# Mutating a minibinder against a PemK/MazF family toxin

The target is a type II toxin-antitoxin system PemK/MazF family toxin from Hankyongella ginsenosidimutans.

Target sequence: MQTPRPSPIFKSLVQILSRDWRFGHVALVRYPHVEQAMPQWRPALVVRSFETPVATLLWVLMITSADHRGWHGDVDIEALEIAGLRLPSIVRTAKIATIEAHAVHCIGTLAEEDRTKVAAAIDFKIS

Starting binder sequence: EELSKEEQEELYSDVRSAISDLRKLLSKYENSDSSYEAIIAKLRKILKKYGMEEFIEAFSSIAKYKGFPSISKASLLNMVKILIKALEKILEKQ

Backbone model:
């Protein structure tokens, strides 16, 4: 797919669709590629946001299929529906990315119990 | 960056039409048995009409990958509700 110039309606929407992103928001994130490949949208967990003079940036953790489980720090998501997910999924705490907020779409929120497990996994990794 | 007066009127007309089309979509699909793919196809047609197709790209492309987390129909419809509210805010600036 091409990356056409934004229409006036699209540009106006992006300005308005800025959200107060917080730990626990689940988003579809557009991952850019180095080579000429169509970017892929993937679910990700928002860890925190950073305001800069030109953009809001997000630190996100990859969400992938539970069938890919096996990395240190992988956390199972128990409450899938509230997170916007239908199939068994994990948060891969080892795969962090920095994404501009306008390149994401909120699809849900991790339940408190799942957020607590992720926070513990992140703290263990740091310590 | 600045729009002519004619371009501004086109923008607001498009915004009103987009809201109408999206509300009709919600009315039809919110409590229906329609498949995720059927809703995507209709939503893509609406969004393409207004140059907004990028908002649907994420939801449609993720369904292509085996073993990738599937996104709920409720999340798709929630995106539509979010878009409607944002479009309404554009009209409030008129």
């Amino acid at each position: 797919m091409q990356t056409p110039r934004p229409s006036p309606i699209f540009k106006s929407l992006v300005q308005i669709l800025s959200r107060d992103w917080r730990f626990g928001h689940v988003a579809l994130v557009r991952y850019p590629h180095v080579e000429q490949a169509m970017p892929q949208w993937r679910p990700a967990l928002v860890v925190r946001s950073f305001e800069t003079p030109v953009a809001t940036l997000l630190w996100v953790l990859m969400i992938t299929s539970a069938d890919h489980r096996g990395w240190h720090g992988d956390v199972d998501i128990e409450a899938l529906e509230i997170a916007g997910l239908r199939l068994p999924s994990i948060v891969r705490t080892a795969k962090i990315a920095t994404i501009e907020a306008h390149a994401v779409h909120c699809i849900g929120t991790l339940a408190e119990e799942d957020r607590t497990k992720v926070a513990a996994a992140i703290d263990f990794k740091i310590s | 960056e600045e729009l002519s007066k004619e371009e501004q009127e086109e923008l607001y007309s498009d915004v009103r039409s987009a809201i109408s089309d999206l509300r009709k979509l919600l009315s039809k699909y919110e409590n229906s048995d329609s498949s995720y793919e059927a809703i995507i196809a209709k939503l893509r047609k609406i969004l393409k009409k207004y140059g907004m197709e990028e908002f649907i790209e994420a939801f449609s492309s993720i369904a292509k990958y085996k073993g990738f987390p599937s996104i709920s129909k409720a999340s798709l419809l929630n995106m539509v509700k979010i878009l409607i509210k944002a479009l309404e805010k554009i009209l409030e600036k008129q």

All structures and binding outcomes described here come from computational prediction, not from measurement.

## L11Y/K89E

Put simply, L11Y/K89E is predicted to make this binder stick to the target more tightly. In the binder's first helix, Y11 keeps the leucine's contacts with target P8 and I9 and adds a hydrogen bond to target S12. In the fourth helix, E89 still rests against target I16, but its negative charge now allows a salt bridge with target R19. Either addition could explain the gain. The variant becomes the parent sequence, on which further mutations are made.

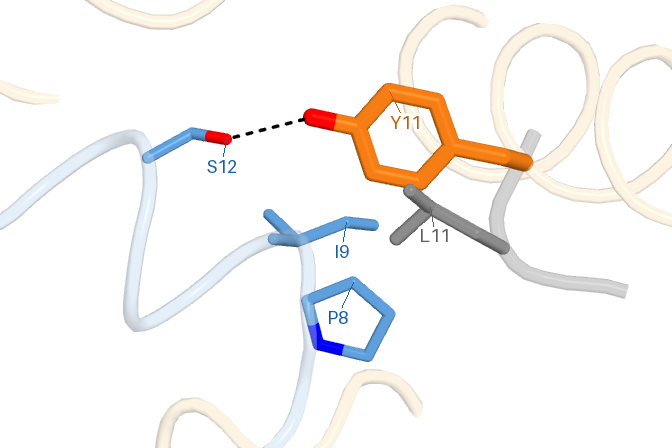
L11Y beside target P8, I9 and S12, with the old side chain in gray, the new one in orange and target residues in blue. These views use one predicted model apiece and draw its polar contacts as dashes; a bond that most other predictions lack is treated as absent in the text.

## E89R

With E89R introduced, the predicted affinity for the target falls steeply. The glutamate touches target I16 and pairs with R19, whereas the arginine variant cannot be placed reliably on the target. Arginine probably replaces attraction to R19 with repulsion, which suggests that the acid contributes to the earlier gain. E89 stays.

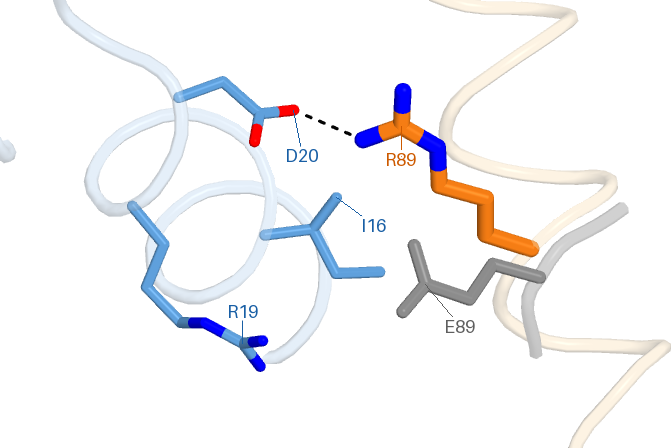
E89R with target I16, R19 and D20.

## L87Y

The modelled interaction between the target and the L87Y variant suffers badly. L87, in the binder's fourth helix, makes a nonpolar contact with target L13; with tyrosine, no dependable arrangement of the complex emerges. A large, rigid ring with a polar tip may not fit where the leucine sits. The mutation is dropped.

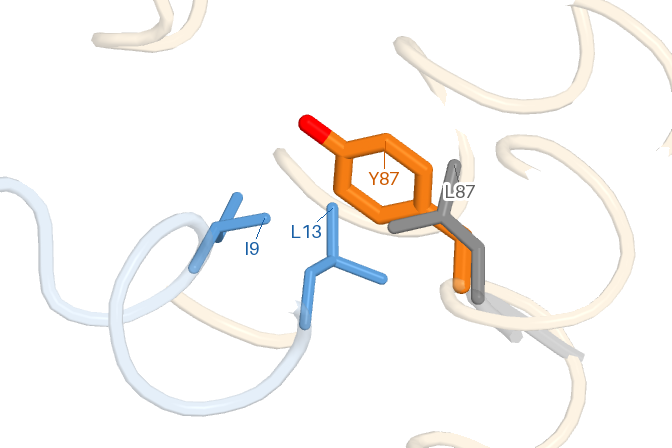
L87Y near target I9 and L13, with the variant superimposed on the parent's pose.

## F59M/S70D

In terms of predicted binding, F59M/S70D makes the binder far inferior to the parent sequence. Both positions lie in the binder's long loop. F59 lies against target L28 and I107, while S70 contacts target R86 and L87 and hydrogen bonds to R86, including backbone to backbone. The variant's position on the target is uncertain. Flexible methionine may fill the aromatic ring's space poorly, or aspartate may disturb the backbone pairing, but the effects cannot be separated. Neither mutation is kept.

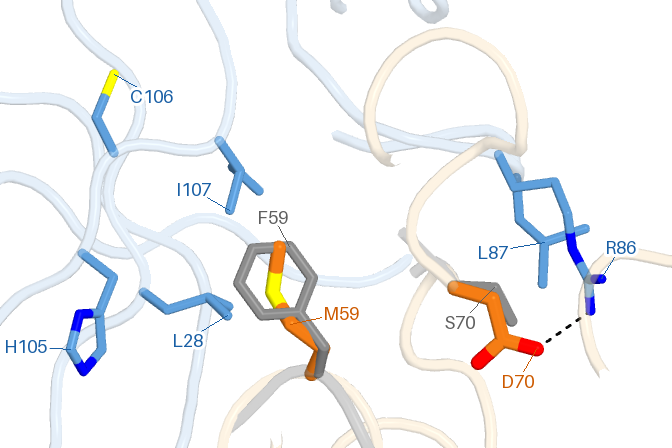
F59M/S70D with target L28, R86, L87, H105, C106 and I107.

## A63N

The A63N variant, set against the parent sequence, is predicted to be a stronger binder. Neither alanine nor asparagine at this loop position touches the target consistently, and elsewhere binder I90 loses contact with target L13. The contacts therefore do not explain the gain, although an effect on loop shape is possible. A63N is carried forward.

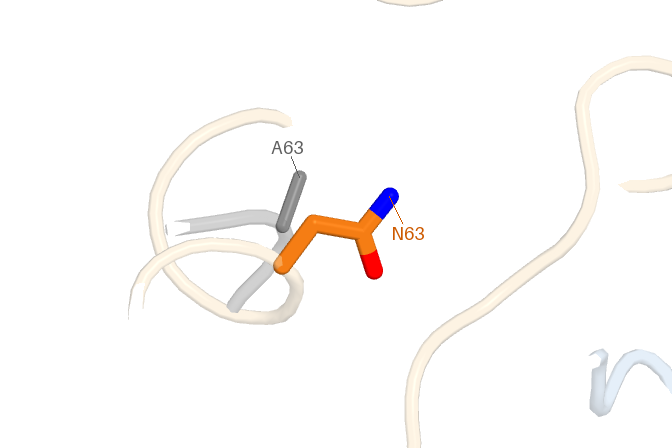
A63N, with no target residue close enough to be drawn.

## L87I

Put simply, L87I is expected to make this binder stick less tightly. Both side chains contact target L13, but isoleucine branches closer to the backbone and is less suited to a helix. Together with the tyrosine result, this suggests that the site depends on leucine's shape as well as its hydrophobicity. L87 remains.

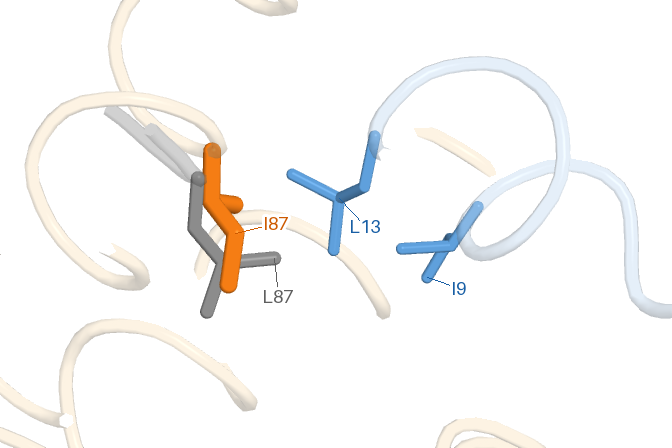
L87I beside target I9 and L13.

## A58V/K93N

With A58V/K93N introduced, computed affinity drops sharply. In the parent, loop residue A58 sits against target L28 and W41, and K93, at the end of the fourth helix, lies near the like charge of target R19. The variant yields no trustworthy complex. Since removing a repulsion would ordinarily help, crowding by valine is the likelier cause, though this pair cannot establish it. Both mutations are discarded.

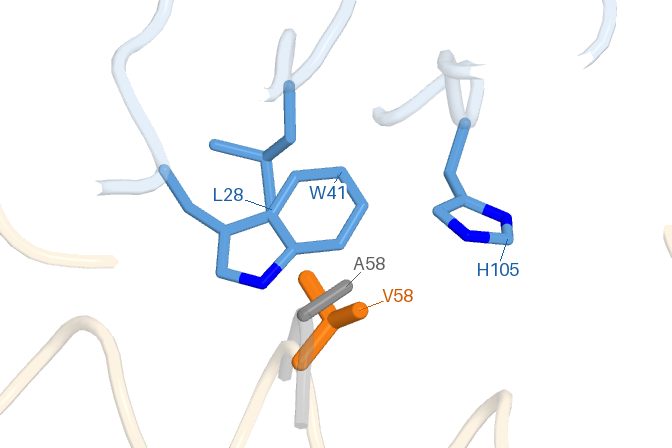
A58V with target L28, W41 and H105.

## S61M/G67A

The predicted interaction between the target and the S61M/G67A variant suffers. In the binder's loop, S61 only grazes target W41, while methionine reaches both M38 and W41. Binder I90 also regains target L13. However, the faint contacts of G67 with target S65 and H68 disappear with alanine. Glycine may permit a backbone shape that alanine resists, or methionine may be a poor fit despite its reach. Added contacts do not guarantee improvement, and the parent sequence is retained.

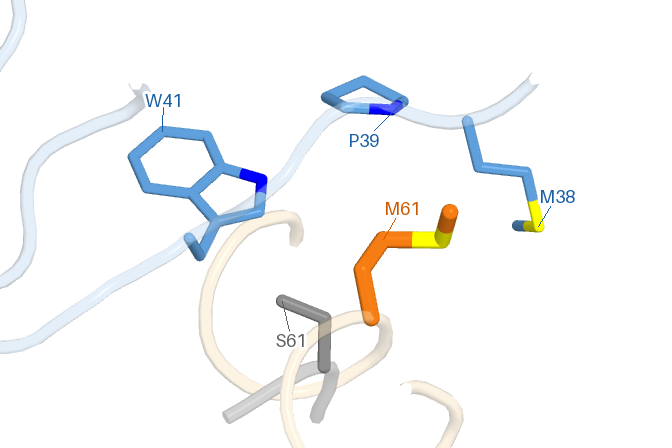
S61M with target M38, P39 and W41.

## S70E

In terms of modelled binding, S70E makes the binder superior to the parent sequence. Glutamate preserves the backbone hydrogen bond with target R86, replaces serine's other hydrogen bond with a salt bridge to that arginine, and lies along R86 and L87. Binder I90 recovers its contact with target L13 too. Charge pairing is a plausible source of the gain. The earlier F59M/S70D loss may thus reflect the methionine, or aspartate's shorter reach. S70E joins the parent sequence.

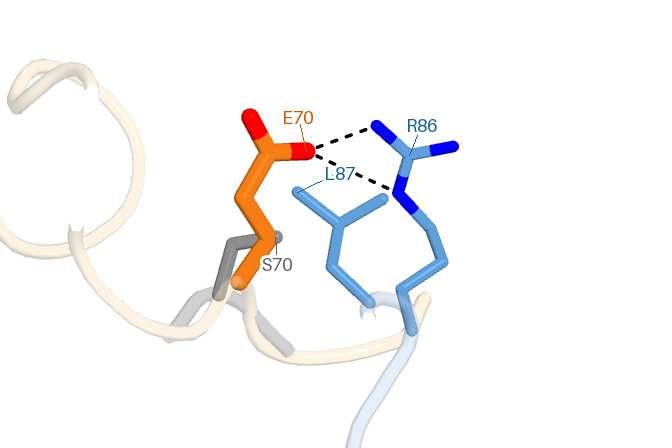
S70E beside target R86 and L87.

## A58G

The A58G variant, compared with the parent sequence, is a stronger binder in the predictions. Removing the methyl group leaves only light contact with target L28 and W41, but neighboring binder residue E57 now settles against W41. Glycine may give the loop room or flexibility to approach differently, consistent with the suspected crowding by valine. A58G is kept.

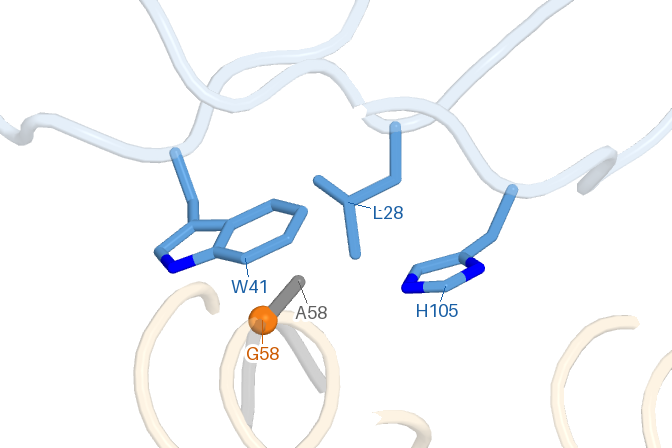
A58G with target L28, W41 and H105.

## A86D

Put simply, A86D is predicted to loosen the binder's hold greatly. A86, in the fourth helix, nestles against target I16 and L17. Aspartate keeps I16 and forms a salt bridge with target R19, but loses L17. Contacts shift elsewhere too: binder Y50 and L83 meet target I9 and L13, respectively, while binder F55 leaves target V14 and binder S75 no longer rests on target I107. Placing a charge against a nonpolar patch probably costs more than the salt bridge returns. A86 stays.

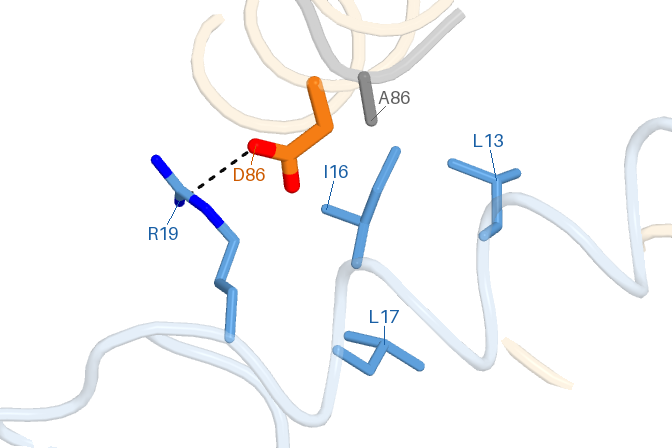
A86D with target L13, I16, L17 and R19.

## M79V

With M79V introduced, predicted affinity falls. Methionine in the fourth helix merely brushes target C106, and valine brushes C106 and I107. Binder F55 gains a backbone hydrogen bond to target H105, but binder S75 and I82 lose their packing against target I107 and C106, respectively. The shorter, branched side chain may alter how the helix sits on this target strand. The mutation is not kept.

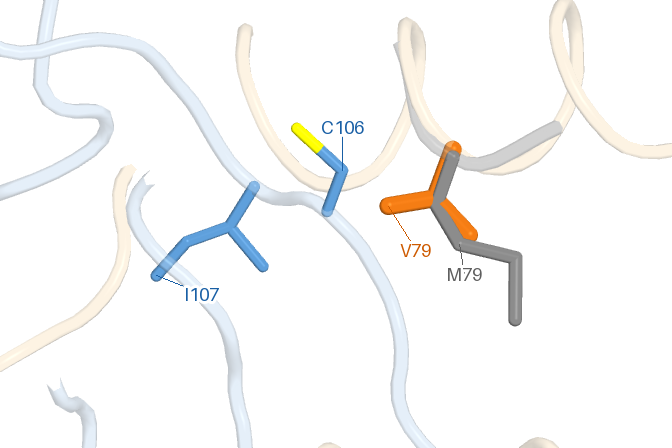
M79V near target C106 and I107.

## E54Q/S75G

The computed interaction between the target and the E54Q/S75G variant benefits. In the third helix, Q54 retains the contact with target F10 while shedding a charge. In the fourth, glycine gives up serine's hydrogen bond to the backbone of target I107 and only skims G84 and I107. Meanwhile, binder S72 gains a hydrogen bond to the backbone of target G84 and a contact with L85, and binder I62 reaches target P39. A neutral neighbor for F10 or a better seated loop could be responsible. Both mutations are carried forward.

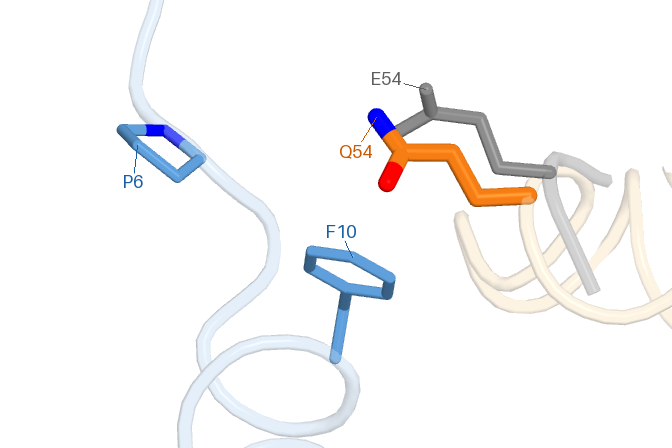
E54Q with target P6 and F10.

## M52W/S72I

In terms of predicted binding, M52W/S72I leaves the binder far inferior to the parent sequence. M52, in the third helix, lies against target I9 and L13. Loop residue S72 hydrogen bonds to the backbone of target G84 and touches L85 and R86. The variant finds no convincing placement. Tryptophan may overfill the first site, and isoleucine lacks serine's hydroxyl, so either could be at fault. Neither is adopted.

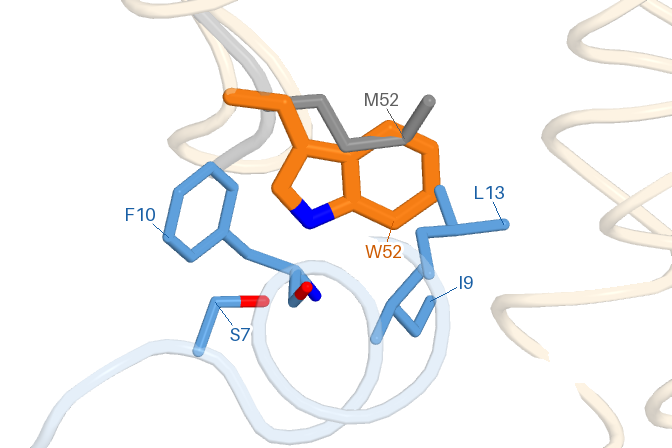
M52W near target S7, I9, F10 and L13, with the variant superimposed on the parent's pose.

## R16K/I71V

The R16K/I71V variant, set against the parent sequence, is predicted to be a roughly equivalent binder. Position 16, in the binder's first helix, stays positive and makes no lasting target contact. In the loop, I71 lightly touches target L28, G84, L85, R86 and I107, whereas valine rests more firmly on I107 alone. Binder I62 loses target P39. These conservative changes appear tolerated, but the parent sequence stands.

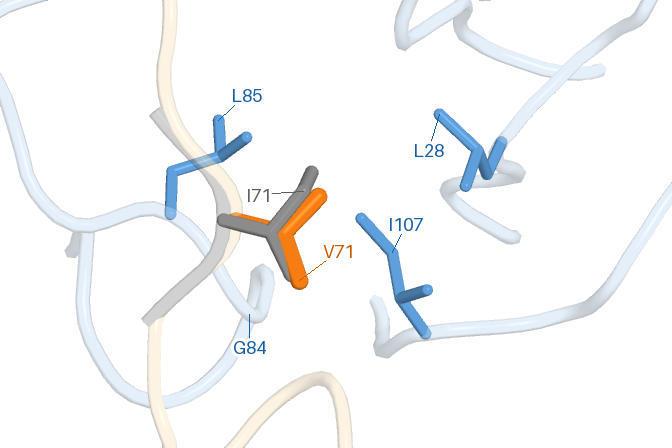
I71V with target L28, G84, L85 and I107.

## S61A

Put simply, S61A is expected to leave the binder sticking about as before. Neither residue at this loop position contacts the target steadily, so the hydroxyl seems dispensable. Binder G67 gains a backbone hydrogen bond to target H68 and binder I71 settles against target L28 and I107, while binder I62 loses target P39. The parent sequence is unchanged.

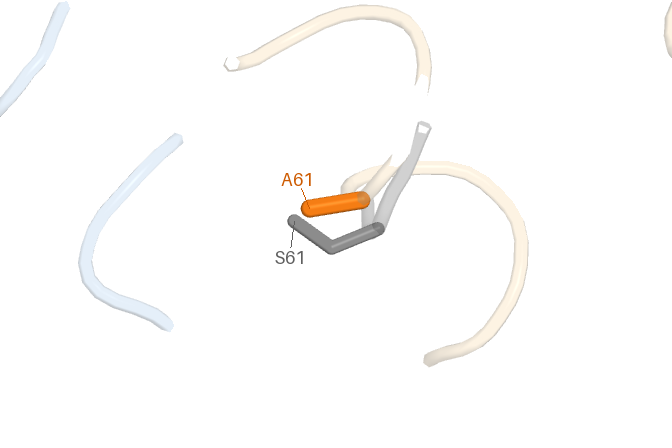
S61A, with no target residue near enough to be shown.

## The final design

The best design carries L11Y/E54Q/A58G/A63N/S70E/S75G/K89E. It is predicted to bind far better than the starting sequence, and its interface is modelled with confidence.

Final binder sequence: EELSKEEQEEYYSDVRSAISDLRKLLSKYENSDSSYEAIIAKLRKILKKYGMEQFIEGFSSINKYKGFPEISKAGLLNMVKILIKALEEILEKQ

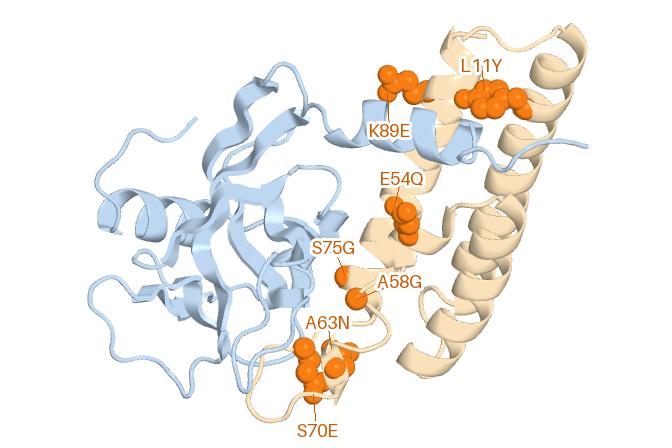
The final complex, with the target in pale blue, the binder in pale orange and side chains that differ from the start as orange spheres.

## What this target wants from a binder

The predictions favor closely fitted nonpolar side chains over the target helix bearing I9, F10, L13, I16 and L17. Binder Y11, V15, M52, F55, A86, L87 and I90 cover it, with Y11 also hydrogen bonding to target S12. Leucine is preferred at 87 over tyrosine or isoleucine, and alanine at 86 over aspartate, even though the acid forms a salt bridge.

The target's arginines favor glutamates: binder E89 for R19 and E70 for R86. Arginine at 89 is best avoided.

In the binder's loop, the favored design pairs the backbones of E70 and S72 with target R86 and G84, sets aromatic F59 against target L28, H105 and I107, and places F68 and P69 around target P43. Glycine suits binder position 58. Glycine at 75 and glutamine at 54 are favored as a pair, and N63 and M79 are preferred despite little or no direct contact. Larger side chains at binder positions 52, 58, 61, 67 and 72 call for caution, although each is tested only alongside another mutation.